Q: The target is Hypp8517 protein from Branchiostoma lanceolatum: MTEPGRPTPPGGFTDPANYHITDFRQVEALFSCVKLKGEVEKLIYDGKTFQIYHPISYQSQVVNGKNYKSLVYVVGARSAIGAYVEMTAYYSLDPTMMPVLLNAEWLGEALTQRTEK

The starting nanobody, numbered sequentially, is: QVQLVESGGGPVEAGGSLRLSCAASGRTEDRPIMAWFRQAPGKEREFLSVLIWEVGIASIADSVKGRFTMSRDPAKITVYLQMNGLKPEDTAVYYCAAVGIPPGERIQRVEGYDDWGQGTQVTVSS

A model of the two together, with the target as the first chain:
Amino acid sequence: MTEPGRPTPPGGFTDPANYHITDFRQVEALFSCVKLKGEVEKLIYDGKTFQIYHPISYQSQVVNGKNYKSLVYVVGARSAIGAYVEMTAYYSLDPTMMPVLLNAEWLGEALTQRTEK
Amino acid sequence: QVQLVESGGGPVEAGGSLRLSCAASGRTEDRPIMAWFRQAPGKEREFLSVLIWEVGIASIADSVKGRFTMSRDPAKITVYLQMNGLKPEDTAVYYCAAVGIPPGERIQRVEGYDDWGQGTQVTVSS
């Protein structure tokens, strides 16, 4: 059963951590983020391919297993300008199971905020 | 079910550089996580770096950060370990390893990886 008396924060996720190339703690999160790109495309981009799919940061949540929520910068055929996507991946406690996509959603376009080139 | 073959080792003077290669063959699509380890005489294997194949992004162990980098060439199905500023302490057999899913807490441990190459010797003289 759930732990008695433990408060459940909104979302139950850690603060965001930026992806870094030298930080091996990111490997589980980053793998799920990139491995599930095709599933994200199916769910929110009509099966089309993002031309750019740049993982930015992730949050983790301890469940029966582990959830990783990644912020991803994308560019594709929908718009010539970038947008942000959030995707959530789940690893079960079974170490032979691949991560699965729980959700993905658009967070907004980057068009009018700091349109730097 | 992946075959891994390391190459590029050999003697090198302290301060020198070497680039190791690990060529993969077989069911390489089933092994998206690749790593380098080394084993100095009389010591246990030491984790050096791990790379996620699909994006070519690597993480490097603190002990060699700033001197070693890991990369891959998708056309050759090969990962590399670039070693700069070599020291006598870097003398070891270097191993390439692979696994089908991130091994969590075992990412720095030999038990986290299913496939291993035979290793290539690096000898750093002073």
């Amino acid at each position: 059963m759930t732990e008695p008396g433990r408060p459940t924060p909104p979302g139950g996720f850690t603060d965001p951590a930026n992806y870094h190339i030298t930080d091996f703690r990111q490997v589980e999160a980053l793998f799920s983020c990139v491995k599930l790109k095709g599933e994200v495309e199916k769910l929110i981009y009509d099966g089309k391919t993002f031309q750019i799919y740049h993982p930015i940061s992730y949050q983790s949540q301890v469940v029966n297993g582990k959830n990783y929520k990644s912020l991803v910068y994308v560019v594709g055929a929908r718009s010539a300008i970038g947008a942000y996507v959030e995707m959530t991946a789940y690893y079960s406690l079974d170490p032979t199971m691949m991560p699965v996509l729980l959700n993905a959603e658009w967070l907004g376009e980057a068009l009018t905020q700091r349109t730097e080139k | 079910q992946v075959q891994l073959v390391e190459s590029g080792g050999g003697p090198v003077e302290a301060g020198g550089s070497l680039r190791l290669s690990c060529a993969a063959s077989g069911r390489t699509e089933d092994r998206p996580i690749m790593a380098w380890f080394r084993q100095a005489p009389g010591k246990e294997r030491e984790f050096l770096s791990v790379l996620i194949w699909e994006v070519g992004i690597a993480s490097i162990a603190d002990s060699v950060k700033g001197r070693f980098t890991m990369s891959r060439d998708p056309a050759k199905i090969t990962v590399y370990l670039q070693m700069n500023g070599l020291k006598p302490e870097d003398t070891a057999v270097y191993y390439c390893a692979a696994v089908g899913i991130p091994p969590g807490e075992r990412i720095q441990r030999v038990e986290g990886y299913d496939d291993w190459g035979q290793g290539t010797q690096v000898t750093v003289s002073s």

A: Every structure and binding effect discussed here is computed, not measured.

Q: In the binder's CDR3, P102 rests against target V27, E28 and F31, while G104 grazes E28. Does P102L/G104A raise, lower or preserve predicted binding?

A: It lowers it sharply, so the starting sequence remains the working design. No reliable pose emerges. The rigid proline may help shape the loop, but the two substitutions are not tested separately.

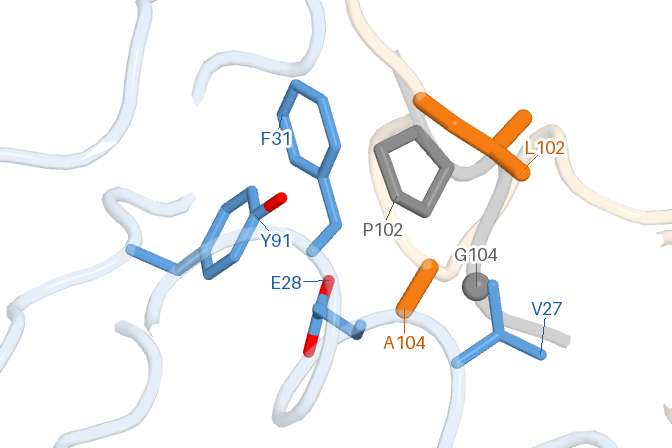
P102L/G104A near target V27, E28 and F31, with old side chains gray, new ones orange and target residues blue. These views use one predicted model apiece and draw its polar contacts as dashes; the description keeps to bonds found in a majority of the models.

Q: Binder P32, in CDR1, touches target F31, and I107, in CDR3, touches F24 and V27. Does P32G/I107A enhance predicted affinity?

A: No, it is comparable, and the working design stays. G32 only brushes F31, and A107 keeps F24 but not V27. Binder I101 gains contact with F31, perhaps offsetting the smaller side chains.

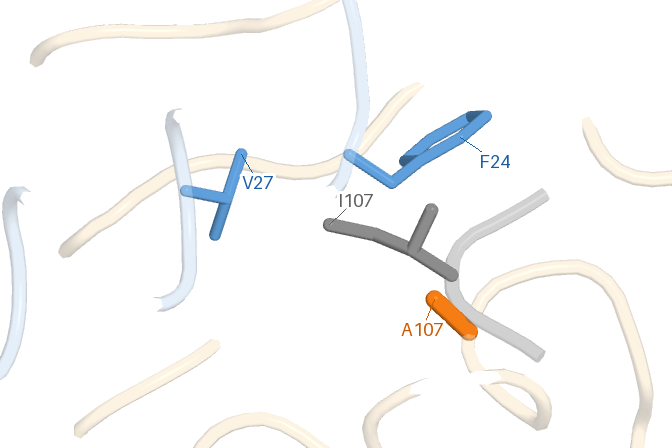
I107A beside target F24 and V27.

Q: In CDR3, I101 lies against target Y91, M97 and M98, while P103 has no lasting contact. Is the I101P/P103H candidate predicted to be a better binder?

A: Yes, and it becomes the working design. P101 fits against target T96, M97 and M98, and H103 touches P95 and hydrogen-bonds to its backbone. Binder P32 also reaches M98. Proline may stiffen CDR3 against this target loop, while histidine supplies a donor that the old proline lacked.

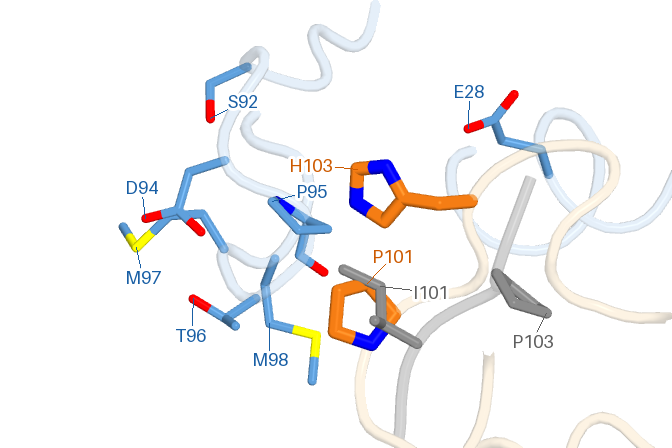
I101P/P103H along target P95, T96, M97 and M98.

Q: Further along CDR3, R106 skims target P95 and Q108 leans on F24. Is the modelled effect of R106Y/Q108D on affinity positive, negative or null?

A: Positive, so both are carried forward. D108 still meets F24, and Y106 finds no steady partner. Binder V50 now touches F24, and I107 regains contacts with F24 and V27 that the previous step lost. The benefit may therefore be indirect, through better seating on this hydrophobic patch.

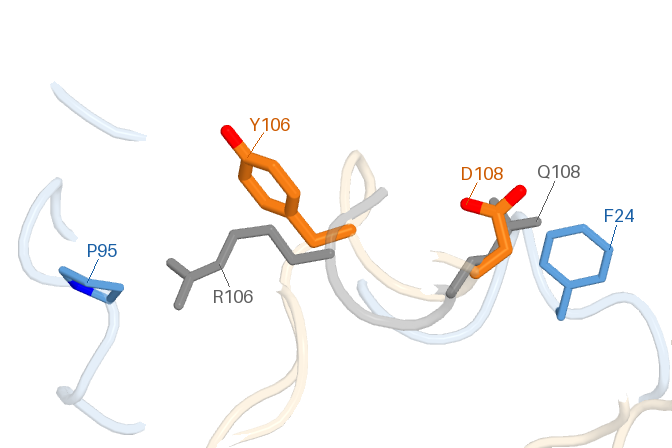
R106Y/Q108D with target F24 and P95.

Q: Binder I33, in CDR1, contacts target F31, and P101 contacts T96, M97 and M98. Is I33H/P101L expected to weaken the interaction?

A: Yes, severely, and neither is kept. The complex cannot be placed with confidence, so contacts offer no explanation. A polar histidine beside F31 or a more flexible CDR3 could be responsible.

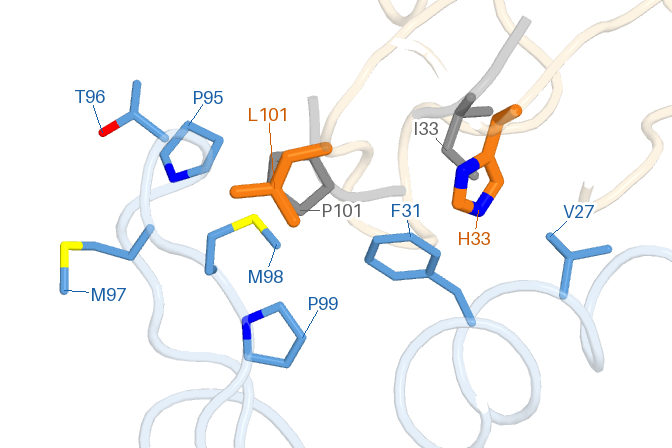
I33H/P101L near target F31 and the loop from P95 to P99.

Q: I57M/P101T changes that same proline, along with CDR2's I57, which sits on target I21 and L30. Is this candidate predicted to bind less well than the working design?

A: Yes, much less well, and it is dropped. M57 keeps both partners, but T101 trades T96, M97 and M98 for Y91, and binder P32 loses M98. Letting go of that target loop is the likelier cause.

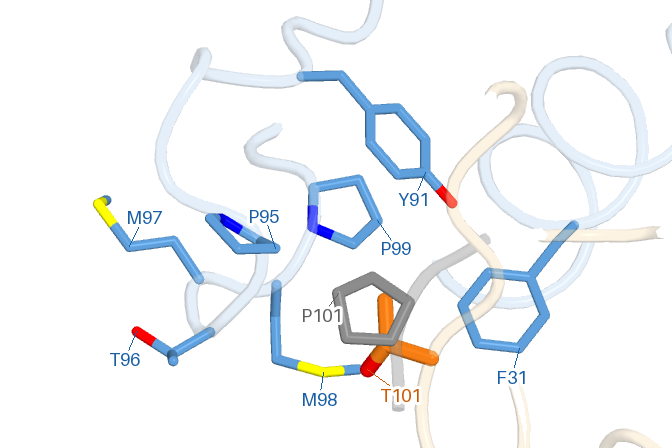
P101T with target Y91, T96, M97 and M98.

Q: Binder P32 now touches target F31 and M98, and H103 lies on P95. What does P32G/H103Y do to predicted binding?

A: It lowers it greatly, leaving no dependable pose, and the working design stands. P32G was tolerated earlier, which casts suspicion on the bulkier tyrosine. However, P32 has since gained its M98 contact and may matter more now.

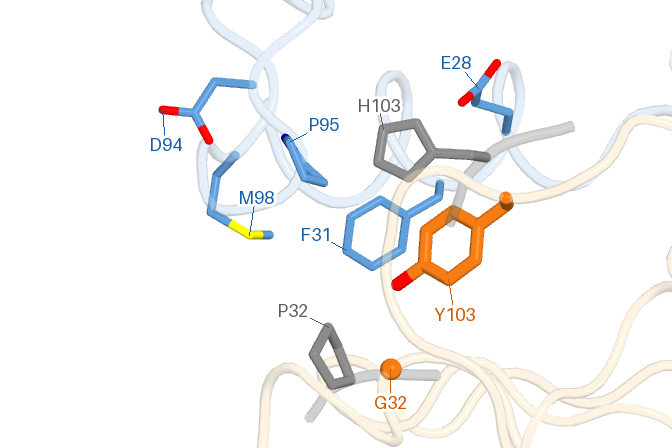
P32G/H103Y near target F31, P95 and M98.

Q: Binder I33 meets target F31, and I107 covers F24 and V27. Does I33L/I107V show enhanced affinity in the predictions?

A: No, diminished, so both isoleucines stay. L33 touches V27 instead of F31, and the shorter V107 reaches only V27. Binder V50 also loses F24, and I52 loses V27. Side-chain shape seems to matter along this helix even when hydrophobic character is conserved.

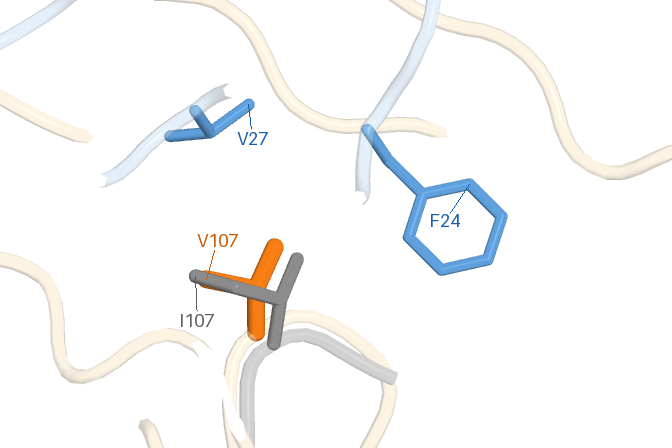
I107V beside target F24 and V27.

Q: Binder G104 now hydrogen-bonds through its backbone to target E28, while Y106 has no stable contact. Is the G104A/Y106R version expected to be the better binder?

A: Yes, it is better and becomes the working design. A104 keeps the hydrogen bond and adds packing against E28, while the restored R106 grazes P95. Binder E105 ends up near the like-charged E28. The added methyl may improve the fit, and arginine may temper the local negative charge, but neither can be credited alone. Alanine's acceptance here also points to P102L as the first candidate's problem.

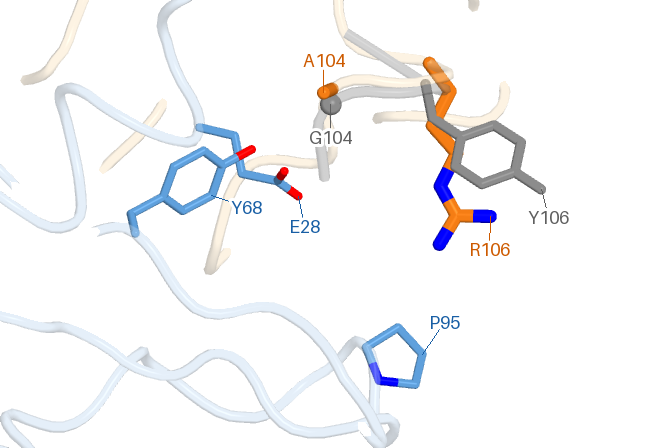
G104A/Y106R with target E28, Y68 and P95.

Q: CDR2's I52 nestles among target V27, L30 and F31, and P101 now touches Y91 as well as T96, M97 and M98. Is the computed effect of I52F/P101L on affinity positive, negative or null?

A: Strongly negative, so it is discarded. F52 loses F31, while L101 picks up F31 but gives up Y91 and M97. Binder P32, V50 and I57 lose M98, F24 and I21, respectively. Despite some new contacts elsewhere, the larger side chains appear to disturb the overall fit.

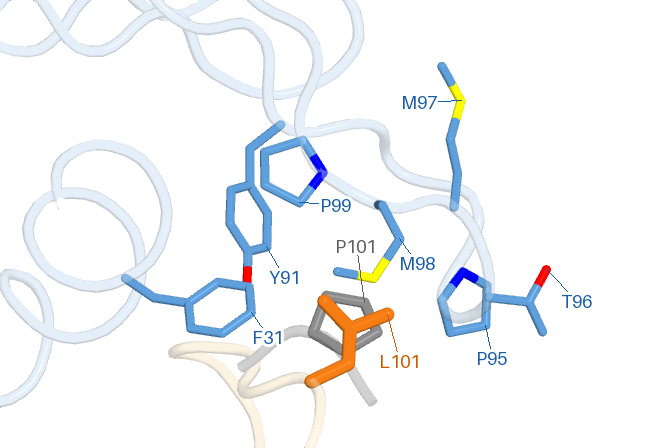
P101L among target F31, Y91, T96, M97 and M98.

Q: With binder I52 back on target V27, L30 and F31, and D108 on F24, does I52M/D108E weaken the modelled interaction?

A: Yes, by a wide margin, and the working design is unchanged. E108 still touches F24, but M52 loses V27, and binder P32 and I33 lose M98 and F31, respectively. Branched isoleucine may fill its site better than flexible methionine, though the longer glutamate could contribute.

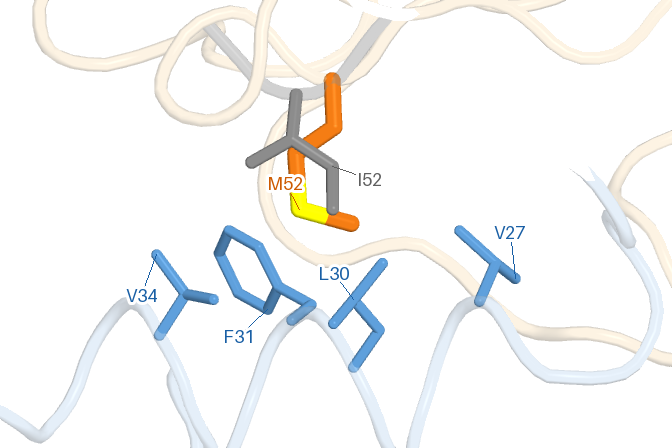
I52M against target V27, L30, F31 and V34.

Q: CDR1's D30 only just reaches target M98. CDR2's S59 touches T22 and F24 and hydrogen-bonds to their backbone. Is D30Y/S59A predicted to bind less well?

A: Yes, far less well, and it is not adopted. Y30 remains marginal at M98. A59 still touches F24 but lacks the hydroxyl for those hydrogen bonds, and binder I57 comes away from I21 and L30. This suggests that serine anchors this edge of the interface.

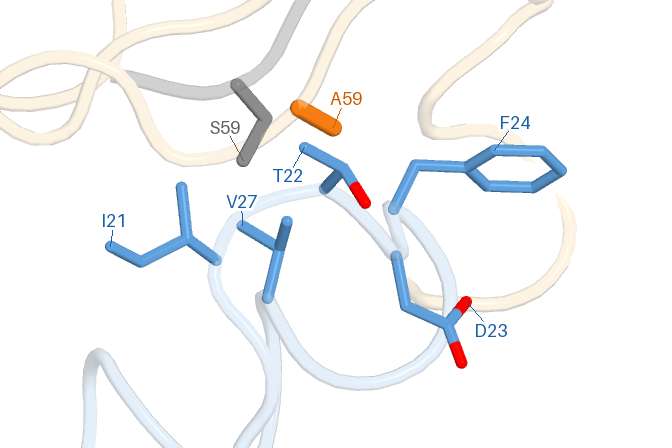
S59A beside target I21, T22, D23 and F24.

Q: CDR2's V55 contacts target V34, and P101 sits against Y91, T96, M97 and M98. Does V55P/P101E raise, lower or preserve expected binding?

A: It lowers it drastically, and both are rejected. Without a trustworthy pose, any reason is conjecture. Glutamate would bring charge to a largely nonpolar patch, and proline could distort CDR2.

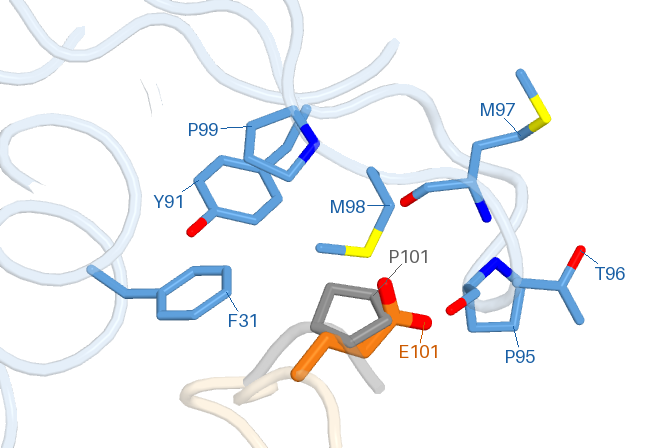
P101E near target Y91, T96, M97 and M98.

Q: Binder S59 bonds to the backbone of target T22 and F24, and A104 both touches and bonds to E28. Does S59R/A104D enhance modelled affinity?

A: No, it is greatly diminished, so the working design holds. R59 loses the serine's hydrogen bonds, and D104 keeps only its backbone bond. The binder shifts, taking its I33 and I52 off F31 and its framework F47 off F24. Arginine may be too large here, and aspartate may repel E28.

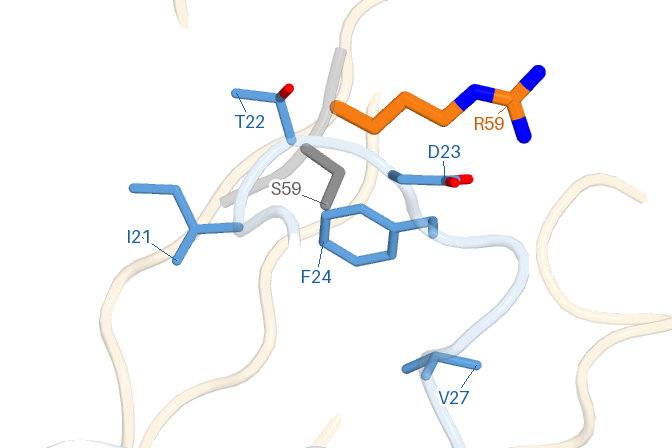
S59R beside target I21, T22, D23 and F24.

Q: Binder P32 rests on target F31 and M98, and P102 on V27, E28 and F31. Is P32L/P102A predicted to make a better binder?

A: No, a much poorer one, and it is set aside. No convincing pose is found to explain it. Both candidates that replace P102 fare badly, consistent with a structural role for its ring, although each carries another substitution.

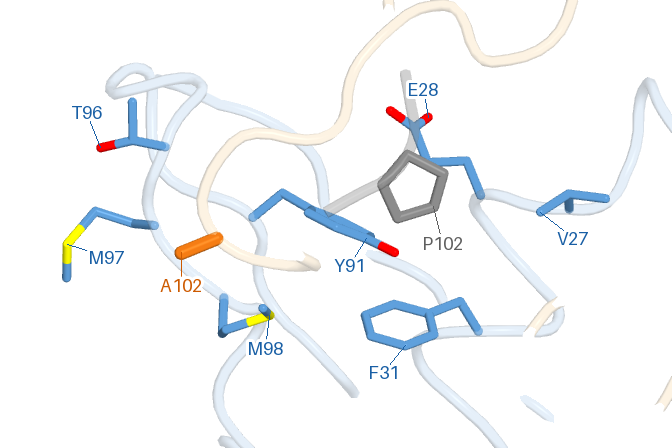
P102A laid onto the earlier design's pose, near target V27, E28 and F31.

Q: Which design comes out best overall?

A: The one carrying I101P/P103H/G104A/Q108D, with position 106 back to arginine. It is predicted to bind far better than the start, with a confidently modelled interface: QVQLVESGGGPVEAGGSLRLSCAASGRTEDRPIMAWFRQAPGKEREFLSVLIWEVGIASIADSVKGRFTMSRDPAKITVYLQMNGLKPEDTAVYYCAAVGPPHAERIDRVEGYDDWGQGTQVTVSS

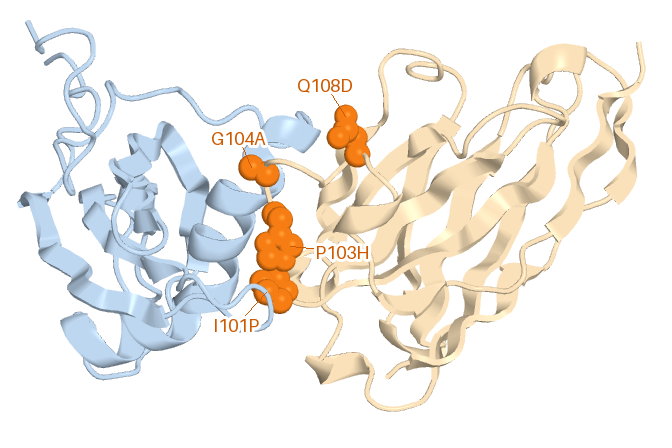
The whole final complex, with the target pale blue, the binder pale orange and side chains that differ from the start as orange spheres.

Q: What does this target want from a binder?

A: The predictions favor hydrophobic cover over the target's helical F24, V27, L30, F31 and V34. Binder isoleucines 33, 52, 57 and 107 supply much of it, helped by F47, V50, V55, P32 and P102. They also favor a small hydrogen-bonding serine at 59 against the target backbone. Proline at 101 and histidine at 103 suit the target loop from P95 to M98, with alanine at 104 beside E28 and aspartate at 108 beside F24.

They disfavor replacing binder P101, P102 or S59, reshaping the isoleucines at 33 and 52, and placing an acid at 104. Because the substitutions come in pairs, each single-position preference remains an inference.